Q: The target is a BppU N-terminal domain-containing protein: MIKTFRGLIGDDAQDTINLHTNDGKTGYRIVKLSVIGIDPRTVNAEQMLKIYKVDQGGTQTSTVDFSDQTLLGCAYYESENTASTTEGITIIFDREIFNQDIYITNYGSSSMNYYLELEQISLDLNESTVATLQSIRNA

The starting antibody Fv is: VH: QVQLQQWGAGLLKPSETLSLTCAVYGGSISGAYLSWIRQPPGKGLEWIGEINHRGYTDYNPSLKSRVTMSVDTSKNQFSLKVSSVTAADTAVYFCARRDRGEDKEEVWGKGTTVTVSS VL: QSVLTQPPSASGTPGQRVSISCSGSSSNIRRFSVWWYQQLPGTAPKLLIFLNKHRPSGVPDRFSGSKSGTSASLAISGLRSEDEADYYCAAYDLDEYSWVFGTGTKVTVL

Predicted structure:
């Protein structure tokens, strides 16, 4: 089953996607991520959206580090106001399974729209336990 | 290292056209955003607009009907015209260049004092 | 009513910390990055902070910026006599379809 999420996230902000259940047997993986700026004509729009297994706190960064085990994907968006819009790079780790809440961050010049598709997956007890531990661990 | 030099007529009568030019030294107008900002005497700053090296513009809507910006890539220069000036257009006018790179380096010209009087 | 409101003045003695607020709205500060400028007497503005919190090369680390909700703040730690200047915040505003500057804050070093 595909679940969809959309929103407008501020230029230095985090949104929470609530997914956790009491037994942790509902898992997800990211299958689609799409982004567009709040005003594609906006001067010098440059933004980095990232998706994490763990809360990133109240202020965000544009730094991308694929060695971070809590990172699930990212999207870079750039537009030049009156000249052209260049869609950046979207990368998702579609083999990563999670059963807890995930956190979408954005940092840059302006707010960003996102559209997210998750594939819902049933987990057995062992899979549920592994996914839960991976989401709780911070290193 | 990037420096801006600006010039133009500083004394105008009402209804005349203000014309200012800004030259970029030690850097290119390509890969940069080029702006004009003004500051009335004793007051704050007002954004007039910006232009890129390809000539695409974005203007403050409050001024848009009277403002024209242009670039001359061969001279590494950009210009501002404000038509039909009134006393309300009396200000120091600054040009500015902002790099598109991640460092967002920004340099301003020293300003041109423009007085509109009859 | 000004789109970005700053206190008209702030003061401190050398070595103290001074903070300058910039109050905006959901059409500007909540959605767009905040930039800060220093204008020394008789000179052009100089970029001090970009993208809410980053310093250009050559700006001392005693200048810092932050943002929360619809408000931003510039802090000057270790205040020095050369910091006496006017300070402006700036952000894009969706309702004005323009960059807007704050009302300005004169910092005095006592």

A: All structures and binding outcomes discussed here are computed predictions, not measurements.

Q: Numbering sequentially along the heavy chain (HC) and light chain (LC), do HC Asp58→Phe and HC Arg100→Asn together impair binding?

A: Yes, predicted binding is severely impaired. HC Arg100 originally forms a salt bridge with target Glu78, while HC Asp58 only grazes target Asn81. The edited binder cannot be placed reliably, so its contacts are unknown. Removing a positive charge beside an acidic surface is a plausible cause, but either edit could be responsible. The starting design remains the template, the best design so far and the base for further edits.

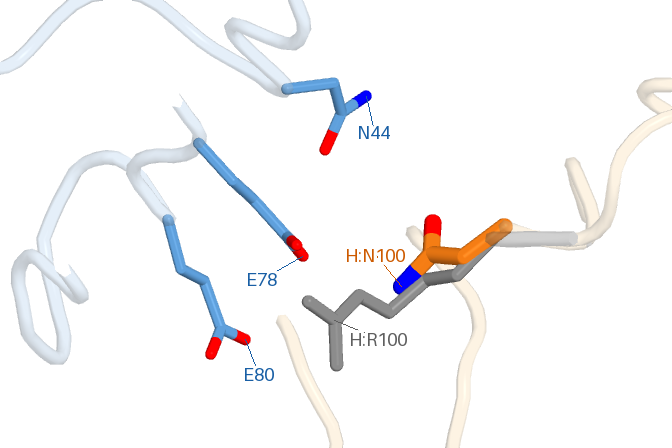
HC Arg100→Asn is overlaid on the earlier pose near target Asn44, Glu78 and Glu80, with the old side chain gray, the new one orange and target residues blue. The close-ups each come from a single predicted structure, whose polar contacts are dashed; the description keeps to bonds found in a majority of the models.

Q: Would you expect LC Leu51→Tyr to help the binder engage the target?

A: Yes, it is predicted to help. LC Leu51 rests against target Ser109 and makes a backbone hydrogen bond with target Tyr107. Tyrosine keeps that bond, lies along target Tyr107, Gly108 and Ser109, and hydrogen-bonds to target Glu46. A broad ring with a polar tip seems to cover this stretch better. The edit joins the template.

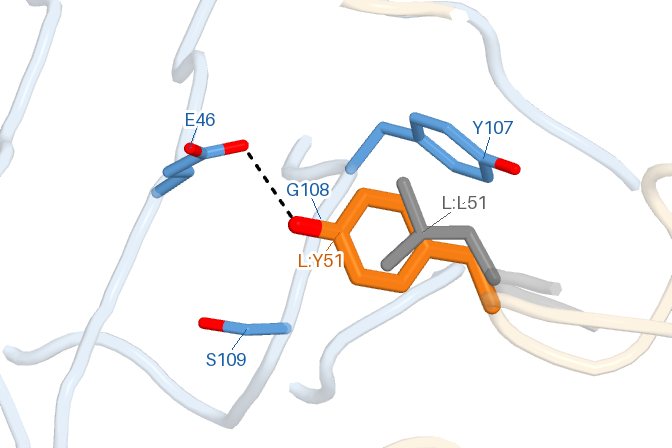
LC Leu51→Tyr is shown with target Glu46, Tyr107, Gly108 and Ser109.

Q: If we introduce HC Tyr33→His and HC Lys104→His, should the binder improve?

A: No, expect a decline. HC His33 touches target Asn44 as the tyrosine does, and adds a hydrogen bond to it. At HC 104, however, a salt bridge with target Glu46 becomes a hydrogen bond. Histidine is mostly uncharged at neutral pH, so the lost attraction may outweigh the new bond, though the smaller ring at HC 33 could also matter. Neither edit is kept.

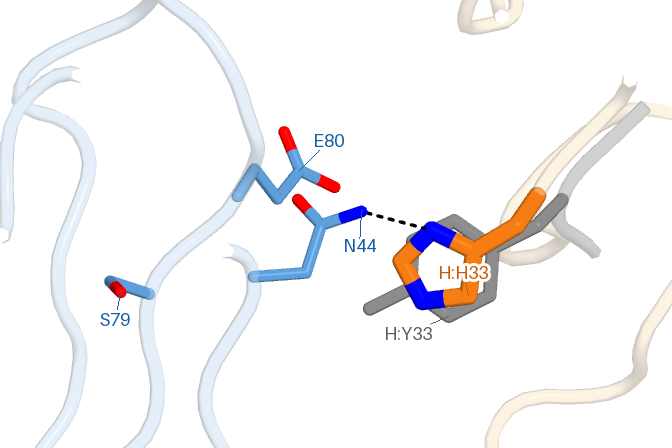
HC Tyr33→His is shown with target Asn44, Ser79 and Glu80.

Q: Would HC Arg100→Lys with LC Arg31→Tyr be worth keeping?

A: Yes, predicted binding improves, and both enter the template. HC Arg100 pairs with target Glu78 and Glu80 in the outgoing template, whereas lysine pairs with only the latter. LC Tyr31 preserves the backbone-to-backbone hydrogen bond with target Ser111 and extends the packing from target Ile38 to Leu8, a nonpolar patch that should suit a ring.

Elsewhere, HC Asp58 and HC Glu102 gain hydrogen bonds to target Asn81 and Ser62 respectively, while LC Tyr51 and LC Lys53 lose some contacts around target Tyr107 and Gln60. Neither edit can be credited alone.

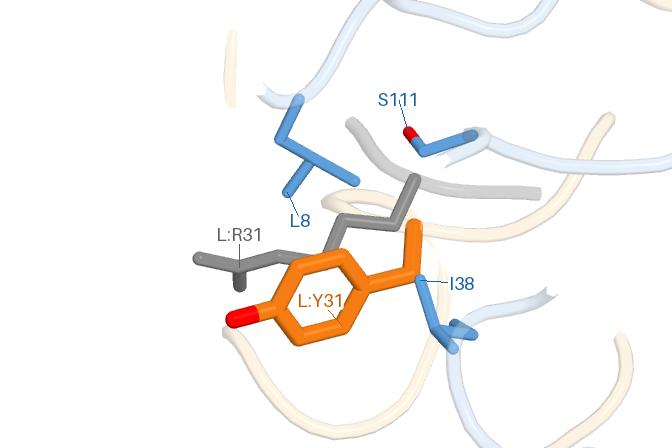
LC Arg31→Tyr is shown with target Leu8, Ile38 and Ser111.

Q: I wonder whether LC Tyr51→Asp with LC Tyr92→Trp makes this a weaker binder.

A: Yes, it is predicted to be much weaker. LC Asp51 touches target Tyr107 and regains the backbone hydrogen bond there, but no longer covers target Gly108 and Ser109. At LC 92, tryptophan leans on target Thr42, giving up tyrosine's hydrogen bond to that residue's backbone and its contact with target Val43. Replacing a ring with a negative charge near target Glu46 looks costly, although this design alone cannot separate the edits. The template stands.

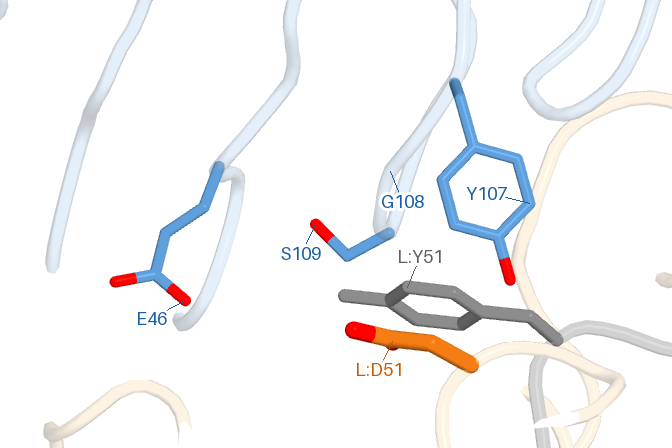
LC Tyr51→Asp is shown with target Glu46, Tyr107, Gly108 and Ser109.

Q: Do HC Lys100→Arg and LC Phe32→Tyr impair binding?

A: Yes, modelled binding is impaired. Arginine again reaches target Glu78 as well as Glu80, and the latter trades a hydrogen bond from HC Asn52 for a salt bridge with HC Arg54. LC Tyr32 keeps phenylalanine's contacts with target Ile38 and Ser110 but loses Val43. These mixed changes do not clearly explain the decline, but they show that extra salt bridges need not improve a design. The pair is dropped.

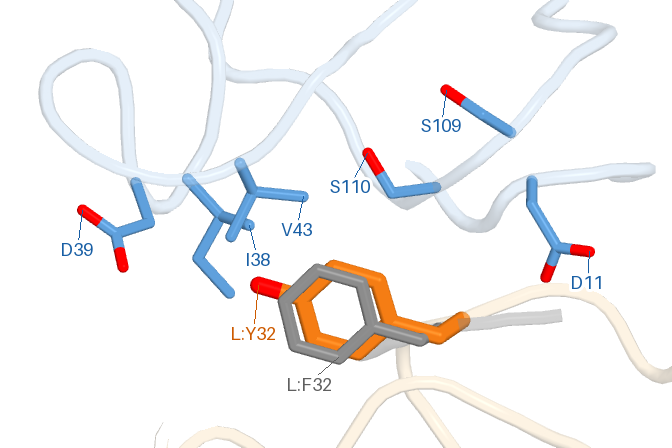
LC Phe32→Tyr is shown with target Ile38, Asp39, Val43 and Ser110.

Q: Would you expect LC Ser33→Tyr and LC Lys53→Ser to help engagement?

A: No, they are predicted to hinder it greatly, and no dependable bound arrangement emerges. In the template, LC Ser33 sits against target Ser109, hydrogen-bonded to its backbone. LC Lys53 forms a salt bridge with target Asp12 and a hydrogen bond with target Thr59. Tyrosine may be too bulky for so close an approach, and serine lacks lysine's reach and charge. Either could explain the result, and neither is kept.

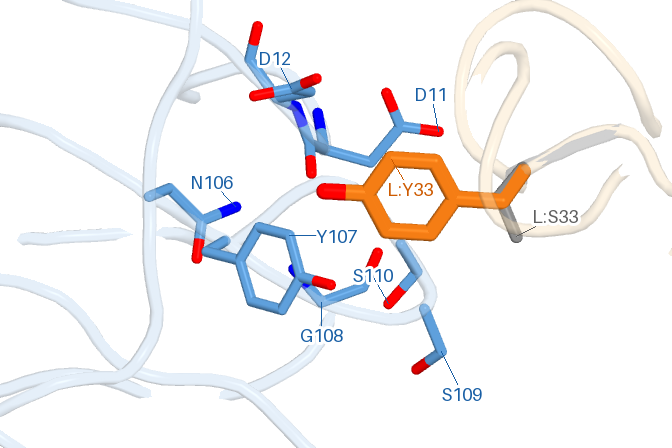
LC Ser33→Tyr is overlaid on the earlier pose near target Asp11, Asp12 and Asn106 through Ser110.

Q: If we introduce LC Tyr97→Gln, should we expect improvement?

A: No, expect no meaningful change. LC Tyr97 only brushes target Asp39 and Thr42, and glutamine just brushes the latter. The ring apparently contributes little here. The template keeps its tyrosine.

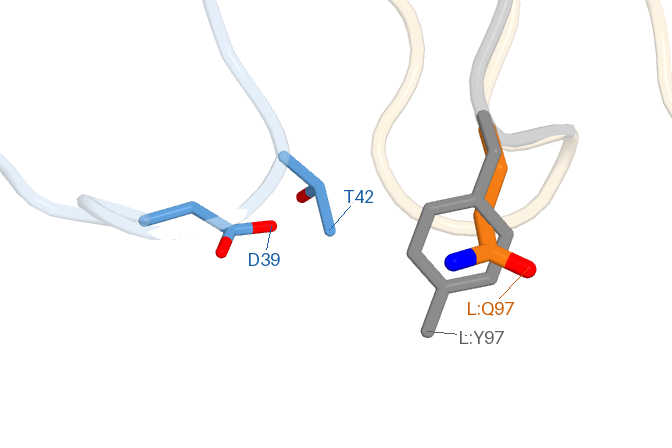
LC Tyr97→Gln is shown with target Asp39 and Thr42.

Q: Would LC Tyr97→Trp be worth adopting?

A: Not especially; predicted binding barely changes. The larger ring exchanges glancing contact with target Asp39 and Thr42 for equally faint contact with target Arg41. This looks like a tolerant position on the rim, and the template is unchanged.

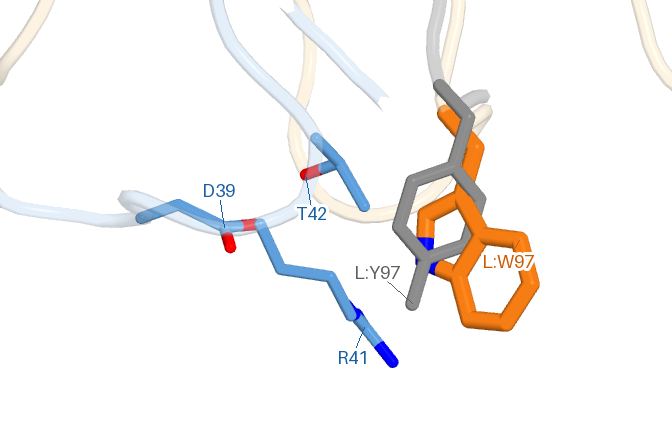
LC Tyr97→Trp is shown with target Asp39, Arg41 and Thr42.

Q: Can you tell me whether HC Lys100→Ile with LC Tyr97→Gly weakens the binder?

A: Yes, a weaker binder is predicted. Isoleucine loses the salt bridge with target Glu80 and hardly reaches target Glu46, although HC Arg54 steps in to pair with target Glu80. LC Gly97 loses even the tyrosine's faint contacts. Since LC 97 tolerates other replacements, the lost charge is the likelier cause, but glycine could also loosen its loop. Both edits are set aside.

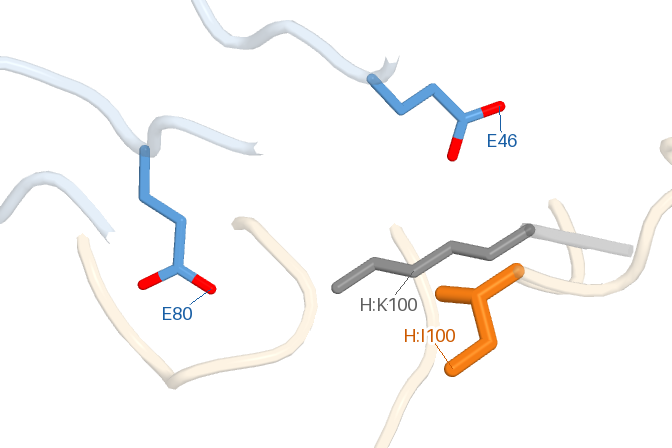
HC Lys100→Ile is shown with target Glu46 and Glu80.

Q: Does HC Asp58→Leu impair binding?

A: No; predicted binding is left intact. HC Asp58 hydrogen-bonds to target Asn81 and touches both it and Thr82. Leucine only rests against target Asn81, which suggests the hydrogen bond is dispensable, perhaps because water can replace it. The template retains aspartate.

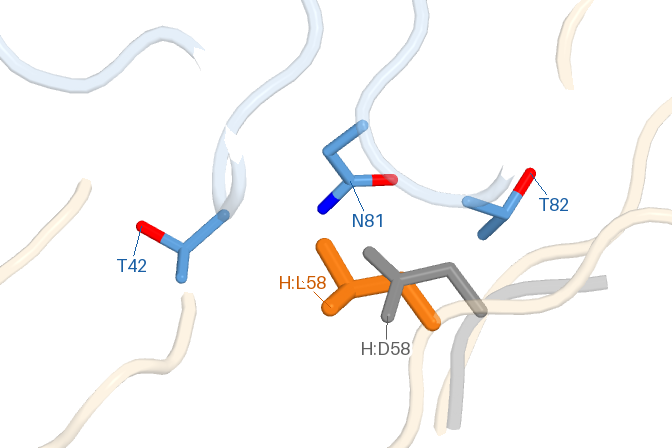
HC Asp58→Leu is shown with target Thr42, Asn81 and Thr82.

Q: Would you expect HC Asp58→Thr to help?

A: No, modelled engagement seems unaffected. Threonine keeps the hydrogen bond to target Asn81 but loses aspartate's packing, and LC Phe32 slips off target Ile38. Charge at HC 58 appears unimportant, and the edit is not carried forward.

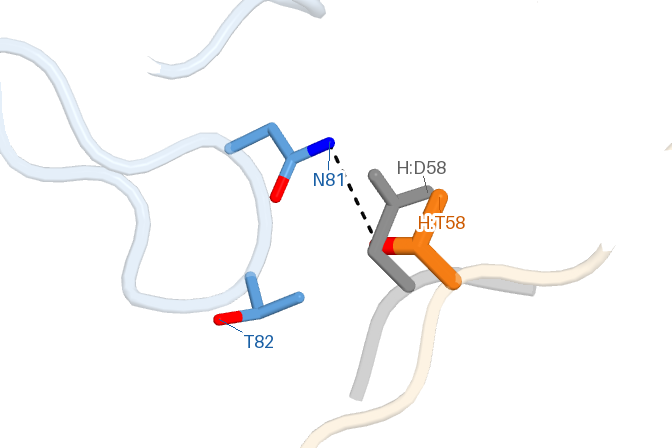
HC Asp58→Thr is shown with target Asn81 and Thr82.

Q: If we introduce LC Tyr92→Trp alone, should the binder improve?

A: No, expect about the same binding, so the template stays. Tryptophan loses the hydrogen bond to the backbone of target Thr42 but remains against target Val43. Because this edit is neutral on the same template, LC Tyr51→Asp probably drives the large decline seen when the two are combined.

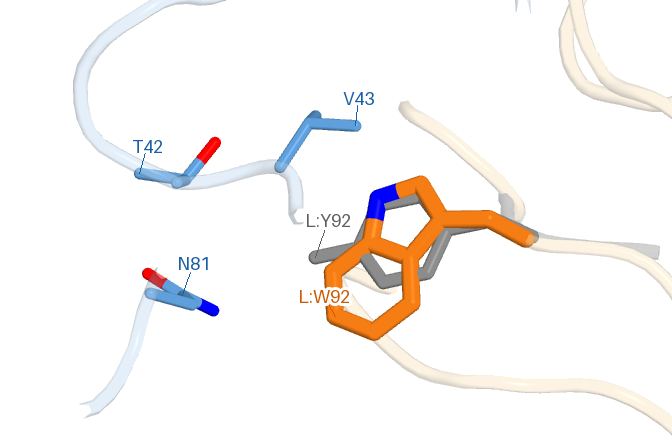
LC Tyr92→Trp is shown with target Thr42, Val43 and Asn81.

Q: Would HC Glu102→Leu with LC Phe32→Tyr be worth keeping?

A: Yes, predicted binding improves, and this becomes the template. HC Glu102 offers only a hydrogen bond to target Ser62. Leucine nestles among target Glu46, Gln47, Met48, Ser62, Tyr76 and Tyr107, with a backbone hydrogen bond to the last. LC Tyr32 keeps the ring's contacts with target Ile38, Val43 and Ser110 and adds a hydrogen bond to target Asp39. HC Tyr33 also gains packing and a hydrogen bond with target Glu46.

Leucine plausibly fills a partly hydrophobic pocket while removing a negative charge near an acidic residue. LC Tyr32 also appears in an earlier design that declines, so its effect may depend on context; neither edit is tested alone.

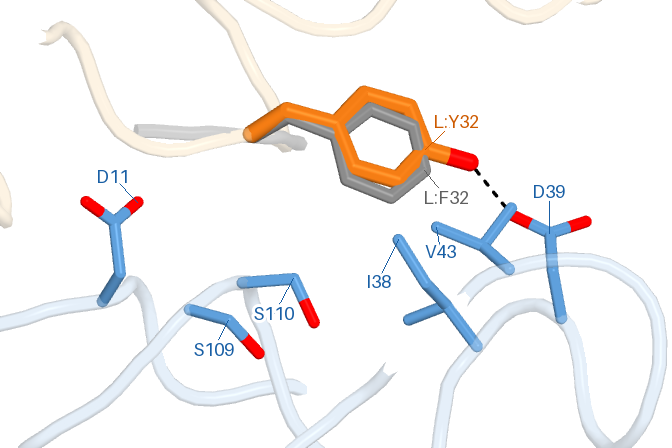
LC Phe32→Tyr is shown with target Ile38, Asp39, Val43 and Ser110.

Q: I wonder whether LC His54→Arg with LC Leu94→Met makes a weaker binder.

A: Not weaker, just about equivalent in the prediction. Arginine turns histidine's hydrogen bond with target Asp12 into a salt bridge, stays against target Tyr107 and bonds to the backbone of target Gln60. Methionine largely loses leucine's contact with target Asp39, and LC Lys53 stops packing against target Asp12. Gains and losses may cancel, and the template is retained.

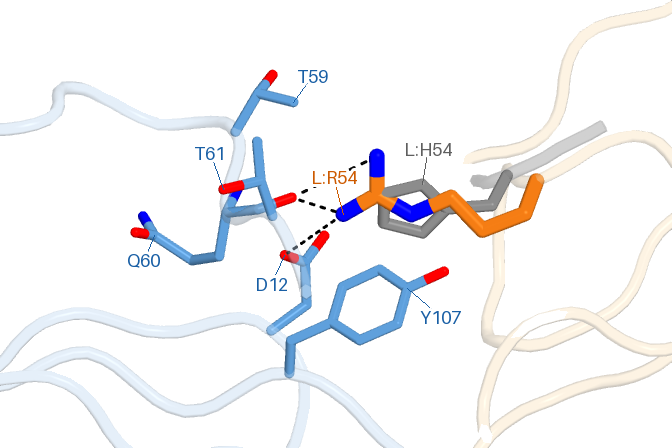
LC His54→Arg is shown with target Asp12, Thr59, Gln60 and Tyr107.

Q: Which design is best overall?

A: The one carrying HC Arg100→Lys, HC Glu102→Leu, LC Arg31→Tyr, LC Phe32→Tyr and LC Leu51→Tyr. It is predicted to bind far better than the start, with moderate confidence in its modelled interface.

Its sequence is: VH: QVQLQQWGAGLLKPSETLSLTCAVYGGSISGAYLSWIRQPPGKGLEWIGEINHRGYTDYNPSLKSRVTMSVDTSKNQFSLKVSSVTAADTAVYFCARRDKGLDKEEVWGKGTTVTVSS VL: QSVLTQPPSASGTPGQRVSISCSGSSSNIRYYSVWWYQQLPGTAPKLLIFYNKHRPSGVPDRFSGSKSGTSASLAISGLRSEDEADYYCAAYDLDEYSWVFGTGTKVTVL

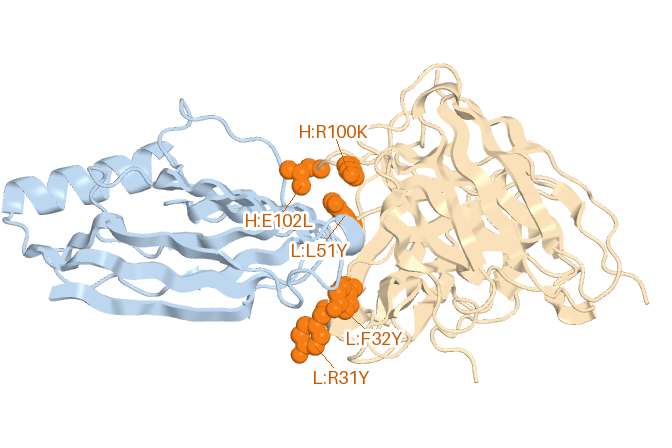
The final complex shows the target in pale blue and the binder in pale orange, with side chains that differ from the start as orange spheres.

Q: What does this target want from a binder?

A: The predictions favor rings and nonpolar side chains on the target's uncharged patches. The clearest case is LC Tyr51 along target Tyr107 to Ser109. Paired edits also support LC Tyr31 against target Leu8 and Ile38, and HC Leu102 beside target Met48 and Tyr76, with an aromatic ring retained at LC 32.

Around these, the favored designs meet acidic residues with positive charges: HC Lys100 with target Glu80, HC Lys104 with target Glu46, LC Lys53 with target Asp12, and the unedited LC Lys67 with target Asp11. Backbone hydrogen bonds from LC 31 and the small LC Ser33 hold target Ser111 and Ser109.

HC 58, LC 92 and LC 97 tolerate the single edits tried but gain nothing from them. The predictions argue against aspartate at LC 51 and, less certainly because the edits come in pairs, against bulk at LC 33 or removing the positive charge at HC 100, HC 104 or LC 53.